# Shaping a Minibinder Against a DUF4404 Family Protein

The target was a DUF4404 family protein from a Myxococcales bacterium, possibly a single domain of it. Its binding site lay mainly along helices, where leucines and other nonpolar residues were interspersed with charged ones. The binder was a helical miniprotein of 93 residues.

Target sequence: MPKDTLREALAALHTELGSAETLDDESRKLLADTLMEIAEALDQGAEAVEDSDDSLGDRFRAAVDRFEGDHPDLMSAVARVAEALGAAGI

Starting binder sequence: SSIEEAHRIIARLIEETDPEGARTFRQVFAILMRIYRARLRGVNRRVLSRAERRRLKSLVERLSPKQLIKMLILLMRMVRIVRRVRRARRRAQ

Co-folded model of the target and the binder:
Amino acid sequence: MPKDTLREALAALHTELGSAETLDDESRKLLADTLMEIAEALDQGAEAVEDSDDSLGDRFRAAVDRFEGDHPDLMSAVARVAEALGAAGI
Amino acid sequence: SSIEEAHRIIARLIEETDPEGARTFRQVFAILMRIYRARLRGVNRRVLSRAERRRLKSLVERLSPKQLIKMLILLMRMVRIVRRVRRARRRAQ
């Protein structure tokens, strides 16, 4: 069932985040700034969201990579959640 | 919706160890949902006033890094859906 798949993907993400290295303030600031930038793009209107180079997705991926550098299991868990939500690639 | 369902699951998980974080997470989500719903309705004007934007920033700064990643996943899903809806509307016009 799709609901069970989403629940499983979110539980896996929660587990992977729980095993991540201790964060510093710089990494937290980057994540917060990235969230605000994407929210601002969404609040500017649909045109700002449709930028063709997928720059918002790239900013998200860069922020997660900064949080815990070479962490393929975390990125796999993020991808599984995106798939369960019906979105390809984050 | 799947975004609302995912939010409920995530907030419940956060609440198990950080009830204040869960409350903040829900407040941020509520603000983002207001923007998202406006975009789904086709409204292309800003939703947030300057004061509301400052409040959102303050709330976001209270989230832990792990909570920020979870919120970012939800937000990117909102962005993707808005892009899809807009493309569908352009084709129907």

All structures and binding changes described here were predicted by computation, not observed in experiments. Each design added mutations to the template, the best binder up to that point, and was compared with it. Mutated positions always belong to the binder.

## Design 1: R45->M and L75->F

The complex bearing R45->M and L75->F was predicted to be looser than that of the starting template, which was retained. Loop position 45 only grazed target D43 with either side chain. In helix 4, phenylalanine kept leucine's contacts with target L35, I38 and A39 and reached target L42, but binder V79 lost target V49. The ring may have displaced neighboring packing, although its effect was not isolated.

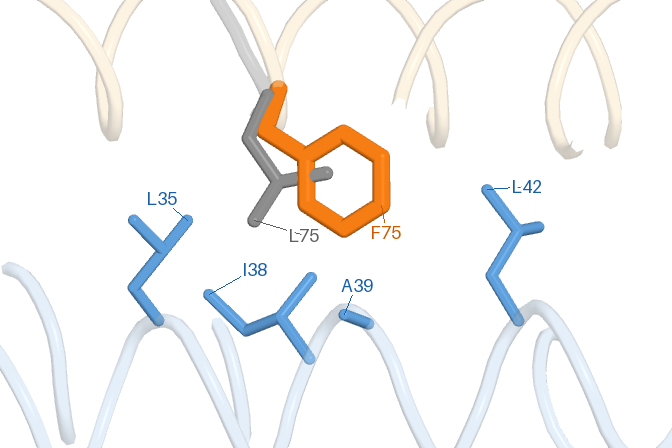
L75->F beside target L35, I38, A39 and L42, with the old side chain gray, the new one orange and target residues blue. Throughout, dashed lines are the polar contacts of just the one model drawn; the text goes by what most predictions agree on, which may be fewer bonds.

## Design 2: S2->A and L72->N

Following S2->A and L72->N, the binder was expected to bind more tightly, and it became the template. In helix 1, serine had only brushed target L6 and L85, whereas A2 rested against target A88 and made a backbone-to-backbone hydrogen bond with target I90. In helix 4, N72 gave up target T34, kept target L35 and F60, and hydrogen-bonded to the backbone of target L31. A polar amide can suit nonpolar surroundings when it finds such a partner, though either mutation could have supplied the gain.

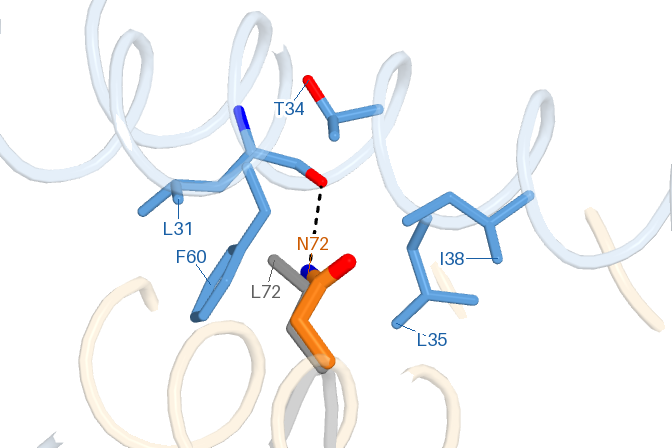
L72->N among target L31, T34, L35, I38 and F60.

## Design 3: E61->L and R77->H

The binder with E61->L and R77->H was predicted to bind more avidly than the template, and replaced it. Position 61 in helix 3 kept its hydrogen bond to target R28, made through the binder's backbone. In helix 4, H77 stayed against target L85 but lost arginine's hydrogen bond to that residue's backbone. Binder I69 gained target F60, and binder I81 gained target I90, so the benefit may have come from better seating of helix 4.

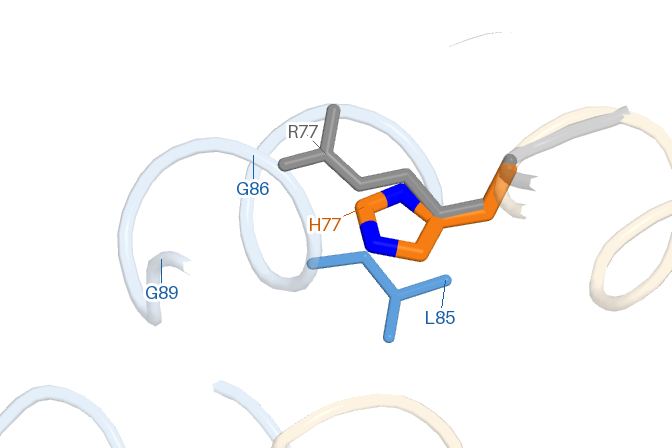
R77->H near target L85, G86 and G89.

## Design 4: I73->K and M78->F

For I73->K and M78->F, the predicted binding verdict was strongly unfavorable, and the template stood. In helix 4, I73 had nestled among target F60, V78 and V81, while M78 had touched target L42. The mutant could not be placed reliably on the target, so its contacts were unknown. Burying lysine's charge among nonpolar residues was a plausible cause, but the bulkier F78 could also have interfered.

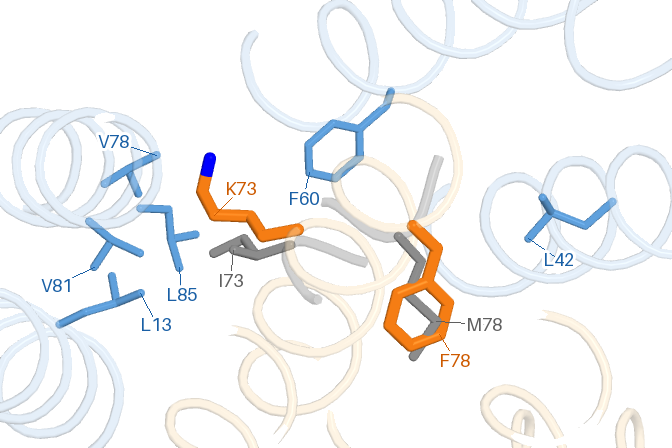
I73->K and M78->F with target L13, L42, F60, V78, V81 and L85.

## Design 5: R62->F and L68->S

With R62->F and L68->S, the modelled complex was about as tight as before, and neither mutation was kept. Position 62 in helix 3 went from marginal contact with target R28 to hydrogen-bonding with it through the binder's backbone. In helix 4, the smaller S68 kept target L31 but lost target A32. Either the changes offset each other or neither mattered much.

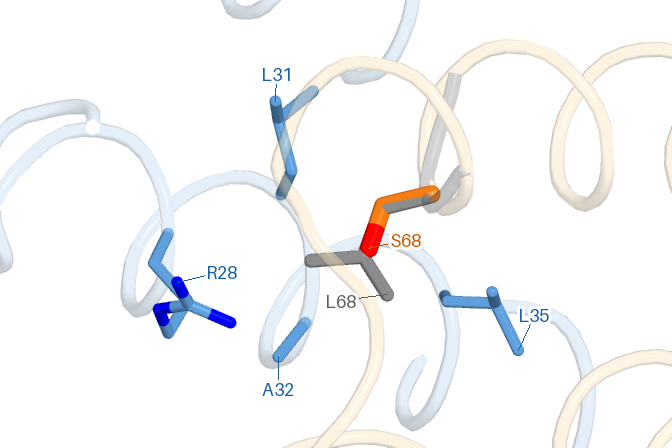
L68->S near target R28, L31, A32 and L35.

## Design 6: A6->K and H77->Y

After A6->K and H77->Y, the binder was expected to bind far less tightly, and both were discarded. Y77 kept target L85 and added packing and a hydrogen bond at target A82, the bond going to its backbone. In helix 1, however, K6 abandoned alanine's contact with target L6 and merely skimmed target A88 and G89. Binder A2 lost target A88, while binder E5 and I9 lost target R7. These changes suggested that the long, charged lysine had shifted helix 1.

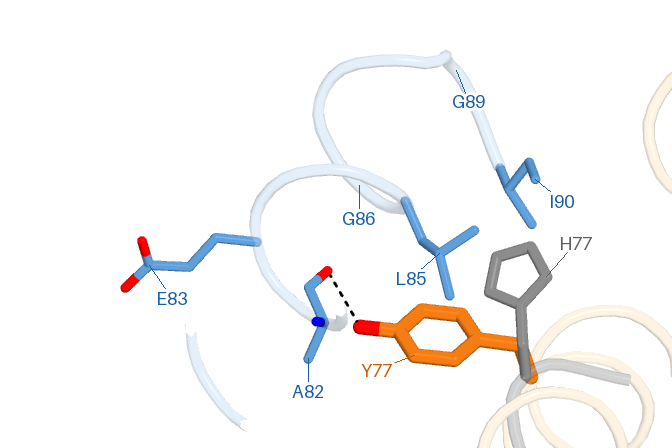
H77->Y with target A82, L85 and their neighbors.

## Design 7: I9->F and I35->K

The binder carrying I9->F and I35->K was predicted to bind about as avidly as the template, which remained in place. In helix 1, F9 added target A11 to isoleucine's contacts with target R7 and L10. In helix 2, K35 lost target L42, stayed against target D43 and hydrogen-bonded to the backbone of target A39. A few contacts elsewhere disappeared, and the exchange brought no evident advantage.

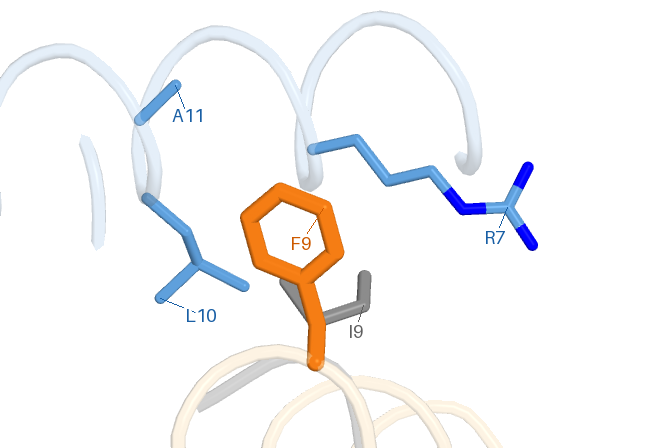
I9->F against target R7, L10 and A11.

## Design 8: N72->L and H77->E

The computed binding verdict on N72->L and H77->E was unfavorable, so the template was kept. Restoring leucine recovered target T34 but removed the hydrogen bond to the backbone of target L31, and binder I69 lost target F60. E77 still touched target L85, now placing a negative charge beside a nonpolar side chain on an acidic target. The result agreed with Design 2 in favoring asparagine at 72, although glutamate may have shared the blame.

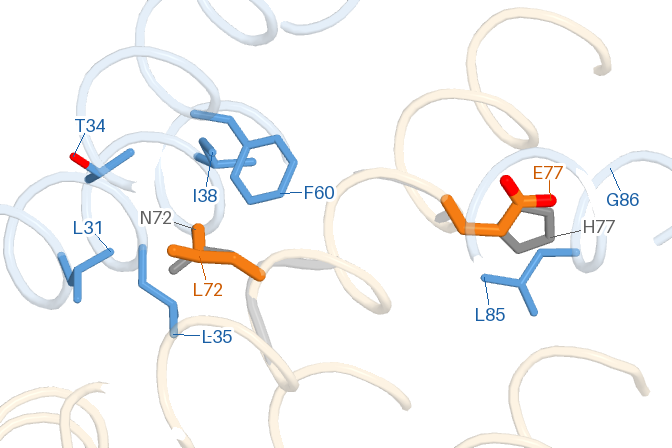
N72->L and H77->E with target L31, T34, L35, F60 and L85.

## Design 9: L13->E and Y36->A

The complex containing L13->E and Y36->A was predicted to be about as tight as the template's, and the pair was not adopted. In helix 1, glutamate lay against target H14 as leucine had. Position 36 in helix 2 remained at the fringe of target L42 even without its ring. Neither position appeared to need a large hydrophobic side chain.

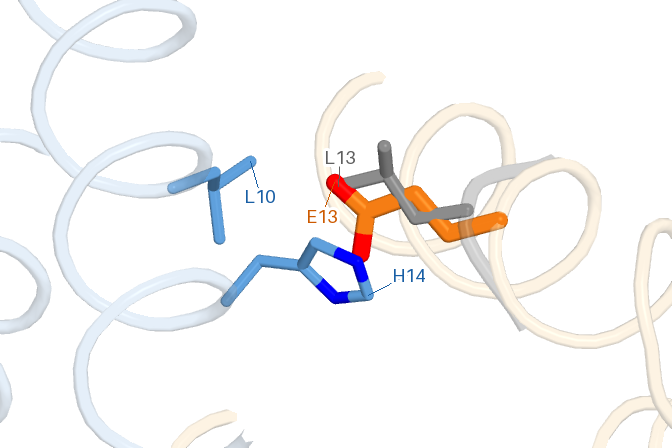
L13->E beside target L10 and H14.

## Design 10: I69->Y and R84->V

Following I69->Y and R84->V, modelled binding was much weaker, and the template was unchanged. Both lay in helix 4. I69 had fitted among target L31, F60 and F67; tyrosine lost target F60 and spread to target L17, V64 and L74. V84 lost arginine's faint contact with target I90. Binder A2, E5 and A6 also lost contacts, suggesting that an oversized residue at 69 had disturbed the wider fit.

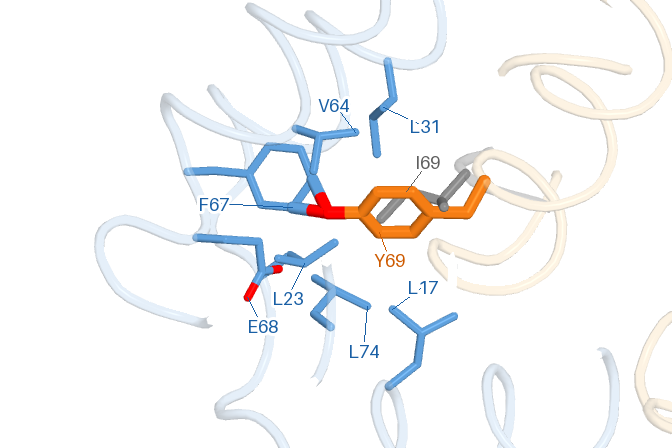
I69->Y among target L17, L31, V64, F67 and L74.

## Design 11: I10->L and R80->Q

The binder with I10->L and R80->Q was expected to match the template in avidity and was not carried forward. In helix 1, leucine met target L10 just as its isomer had, though binder A6 lost target L6. In helix 4, Q80 gave up arginine's glancing contact with target A82. A conservative swap and the loss of a peripheral charge were apparently tolerated together.

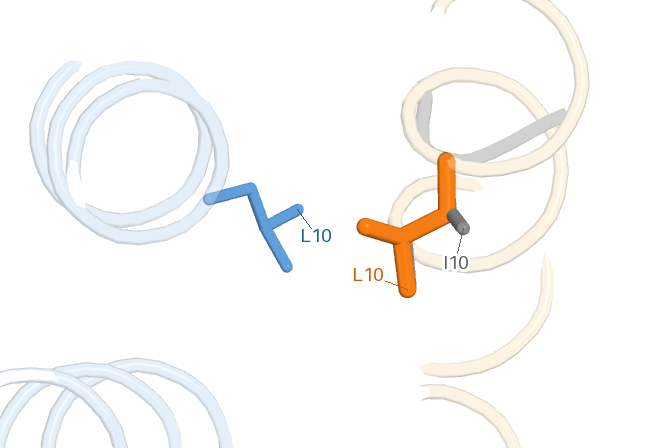
I10->L against target L10.

## Design 12: A6->Y and R90->Y

For A6->Y and R90->Y, the predicted binding verdict was unfavorable, and the template stayed. Y6 left target L6 and extended to target L10, V81 and L85. Near the end of helix 4, Y90 had no lasting partner in place of arginine's salt bridge with target E50, and binder R86 lost its bridge to that glutamate too. Both extra bulk at 6 and weaker charge pairing were plausible costs.

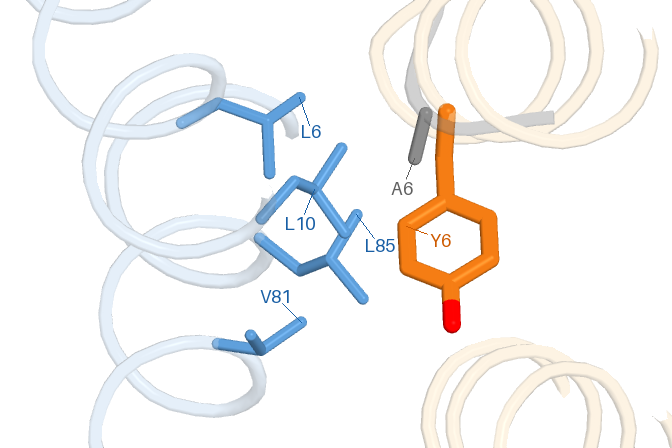
A6->Y with target L6, L10, V81 and L85.

## Design 13: I69->A and R80->E

The complex bearing I69->A and R80->E was predicted to be far looser, and the template was retained. A69 touched only target L17, surrendering target L31, F60 and F67 and probably leaving a cavity. E80 brought a negative charge close to target D53, inviting repulsion that the neutral glutamine of Design 11 would have avoided. With Design 10, this suggested that position 69 needed a medium-sized hydrophobe, although neither design isolated it.

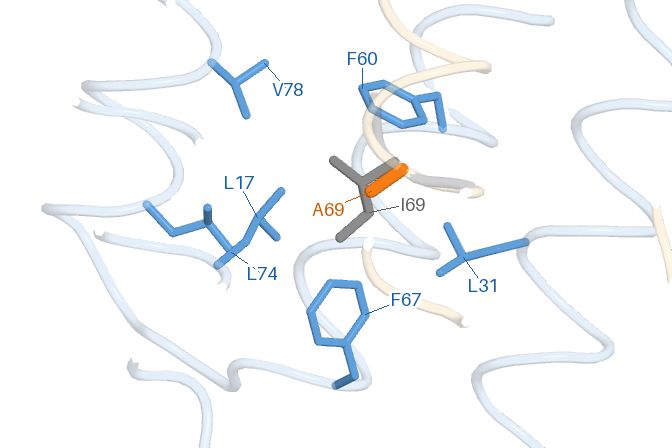
I69->A near target L17, L31, F60 and F67.

## Design 14: I35->V and I73->A

After I35->V and I73->A, the binder was expected to bind about as tightly as the template, which was kept. V35 preserved the contacts with target L42 and D43. A73 kept target F60 but lost target V78 and V81, while binder M76 gained target F60, perhaps in compensation. Since shrinking position 73 was tolerated, the setback in Design 4 more likely reflected the lysine or F78 than the absence of isoleucine.

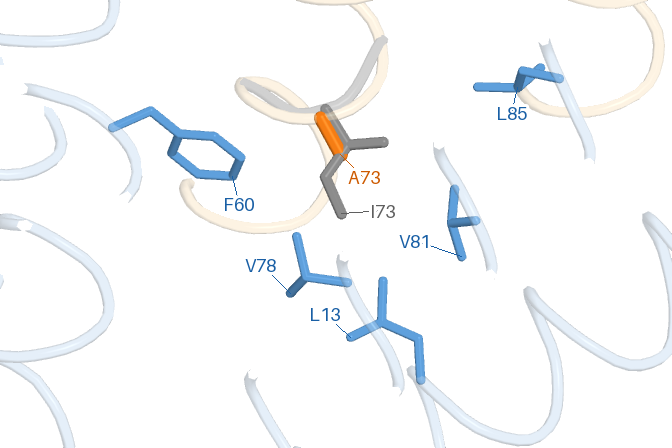
I73->A near target F60, V78 and V81.

## Design 15: A2->L and I81->V

The binder with A2->L and I81->V was predicted to bind as avidly as the template, and both mutations were set aside. L2 traded target A88 for target L6, and the shorter V81 in helix 4 no longer reached target I90. These contacts with the target's C-terminal end thus seemed dispensable or replaceable.

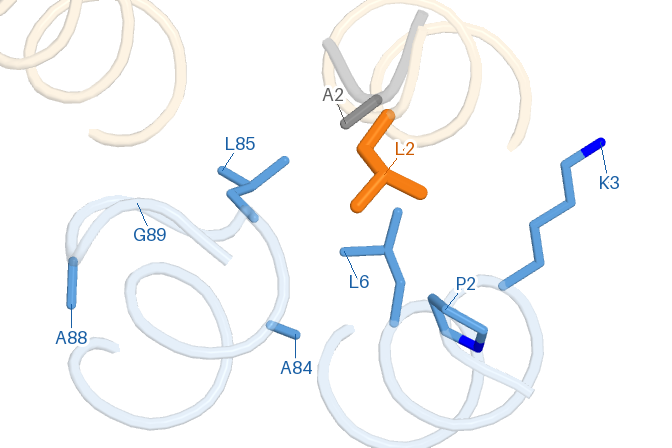
A2->L with target L6, A88 and their neighbors.

## Design 16: A6->L and L13->F

The modelled binding verdict on A6->L and L13->F was strongly unfavorable, and the template stood. Both residues touched more of the target: binder L6 added target L10 and L85 to target L6, and F13 added target L10 and A11 to target H14. Yet binder A2 lost target A88, and binder I73 lost target V81. Enlarging this face of helix 1 may have wedged the partners apart.

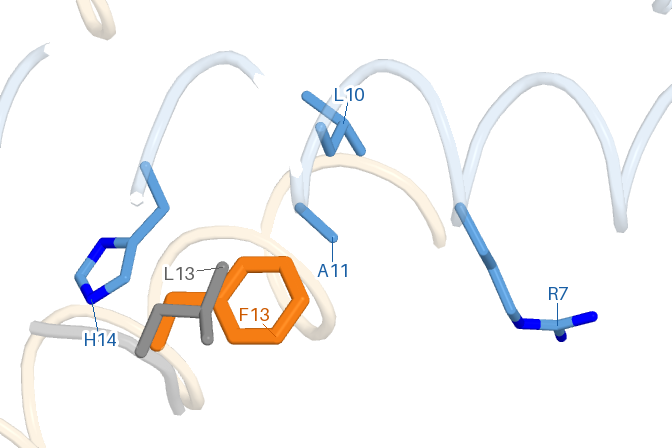
L13->F beside target R7, L10, A11 and H14.

## Design 17: L13->Q and R86->H

The complex with L13->Q and R86->H was predicted to be tighter, and this design became the template. Q13 stayed against target H14 and hydrogen-bonded to the backbone of target L10, a bond that the glutamate of Design 9 had not made. In helix 4, H86 kept target A46 and exchanged a salt bridge with target E50 for packing there and a hydrogen bond to target E47. Binder R87 also gained target E50. Either new hydrogen bond could have contributed.

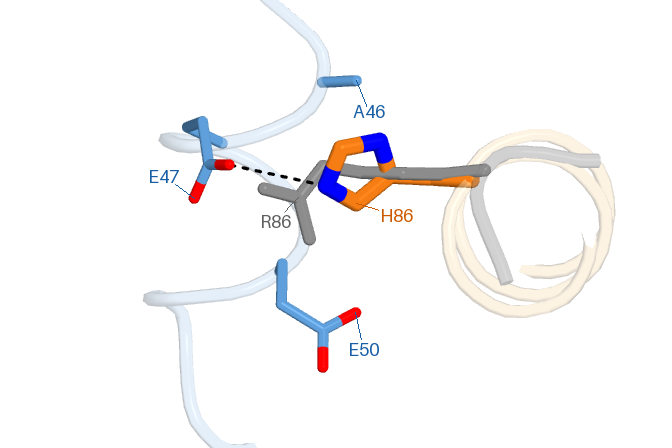
R86->H with target A46, E47 and E50.

## Design 18: A6->F and R46->K

Following A6->F and R46->K, the binder was expected to bind less tightly, so neither was kept. F6 retained target L6 and reached target L10, V81 and L85, but binder Q13 and K70 lost their hydrogen bonds to target L10 and H14, respectively. In the loop, K46 touched target D43 without arginine's salt bridge. Enlarging position 6 had again accompanied a predicted loss, consistent with limited room there.

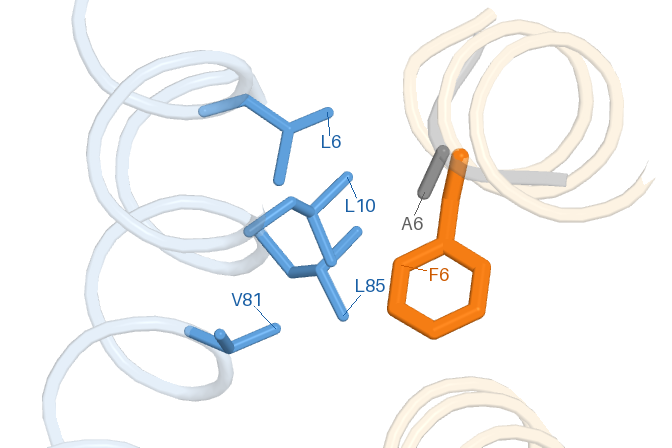
A6->F among target L6, L10, V81 and L85.

## Design 19: R39->E and M76->L

The binder with R39->E and M76->L was predicted to bind about as avidly as the template, which was retained. In helix 2, E39 lay against target L42 and G45, without arginine's salt bridge to target D43 or its hydrogen bonds to the backbone of target L42 and D43. In helix 4, L76 kept target I38, L56 and G57 and added target F60. The contacts did not clearly explain why the polar losses cost so little.

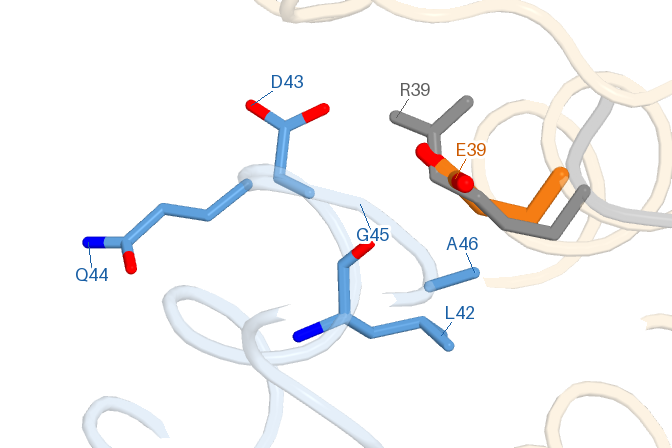
R39->E near target L42, D43 and G45.

## What the Target Favored

Design 17 was the best overall, with a confidently modelled interface and predicted binding far better than at the start. It carried S2->A, L13->Q, E61->L, L72->N, R77->H and R86->H.

Final binder sequence: SAIEEAHRIIARQIEETDPEGARTFRQVFAILMRIYRARLRGVNRRVLSRAERRRLKSLVLRLSPKQLIKMNILLMHMVRIVRRVHRARRRAQ

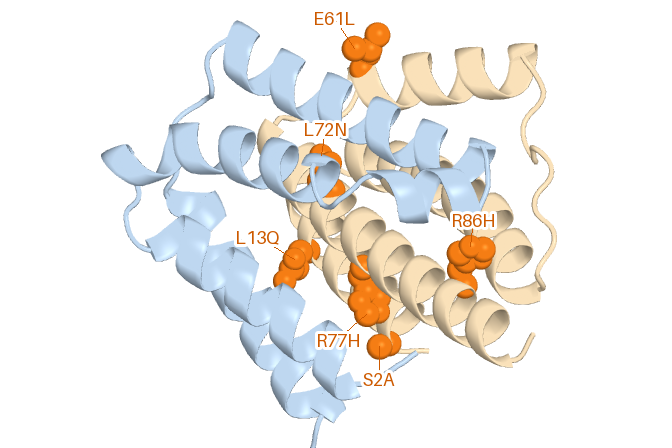
The final complex, with the target pale blue, the binder pale orange and side chains differing from the start as orange spheres.

Because mutations came in pairs, preferences at single positions remained inferences. The predictions favored a mostly nonpolar face on binder helix 4, with medium-sized side chains: I69 against target L31 and F67, L75 against target L35, I38 and A39, and methionine or leucine at 76. Position 73 accepted isoleucine or alanine, and compact H77 suited target L85. In helix 1, they favored alanine at 6 and a hydrophobe at 9 and 10 to cover target L10.

Polar residues were favored where they found partners: N72 and Q13 at the target's backbone, and H86 at target E47. Arginines at 46 and near the end of helix 4 complemented target D43 and E50, although R39 seemed replaceable.

The predictions argued against enlarging position 6, making 69 much larger or smaller, burying a charge at 73, adding rings at 13, 75 or 78, and placing acids at 77 or 80. Above all, they favored side chains that fitted the available space, since a larger residue often gained contacts while the interface lost others.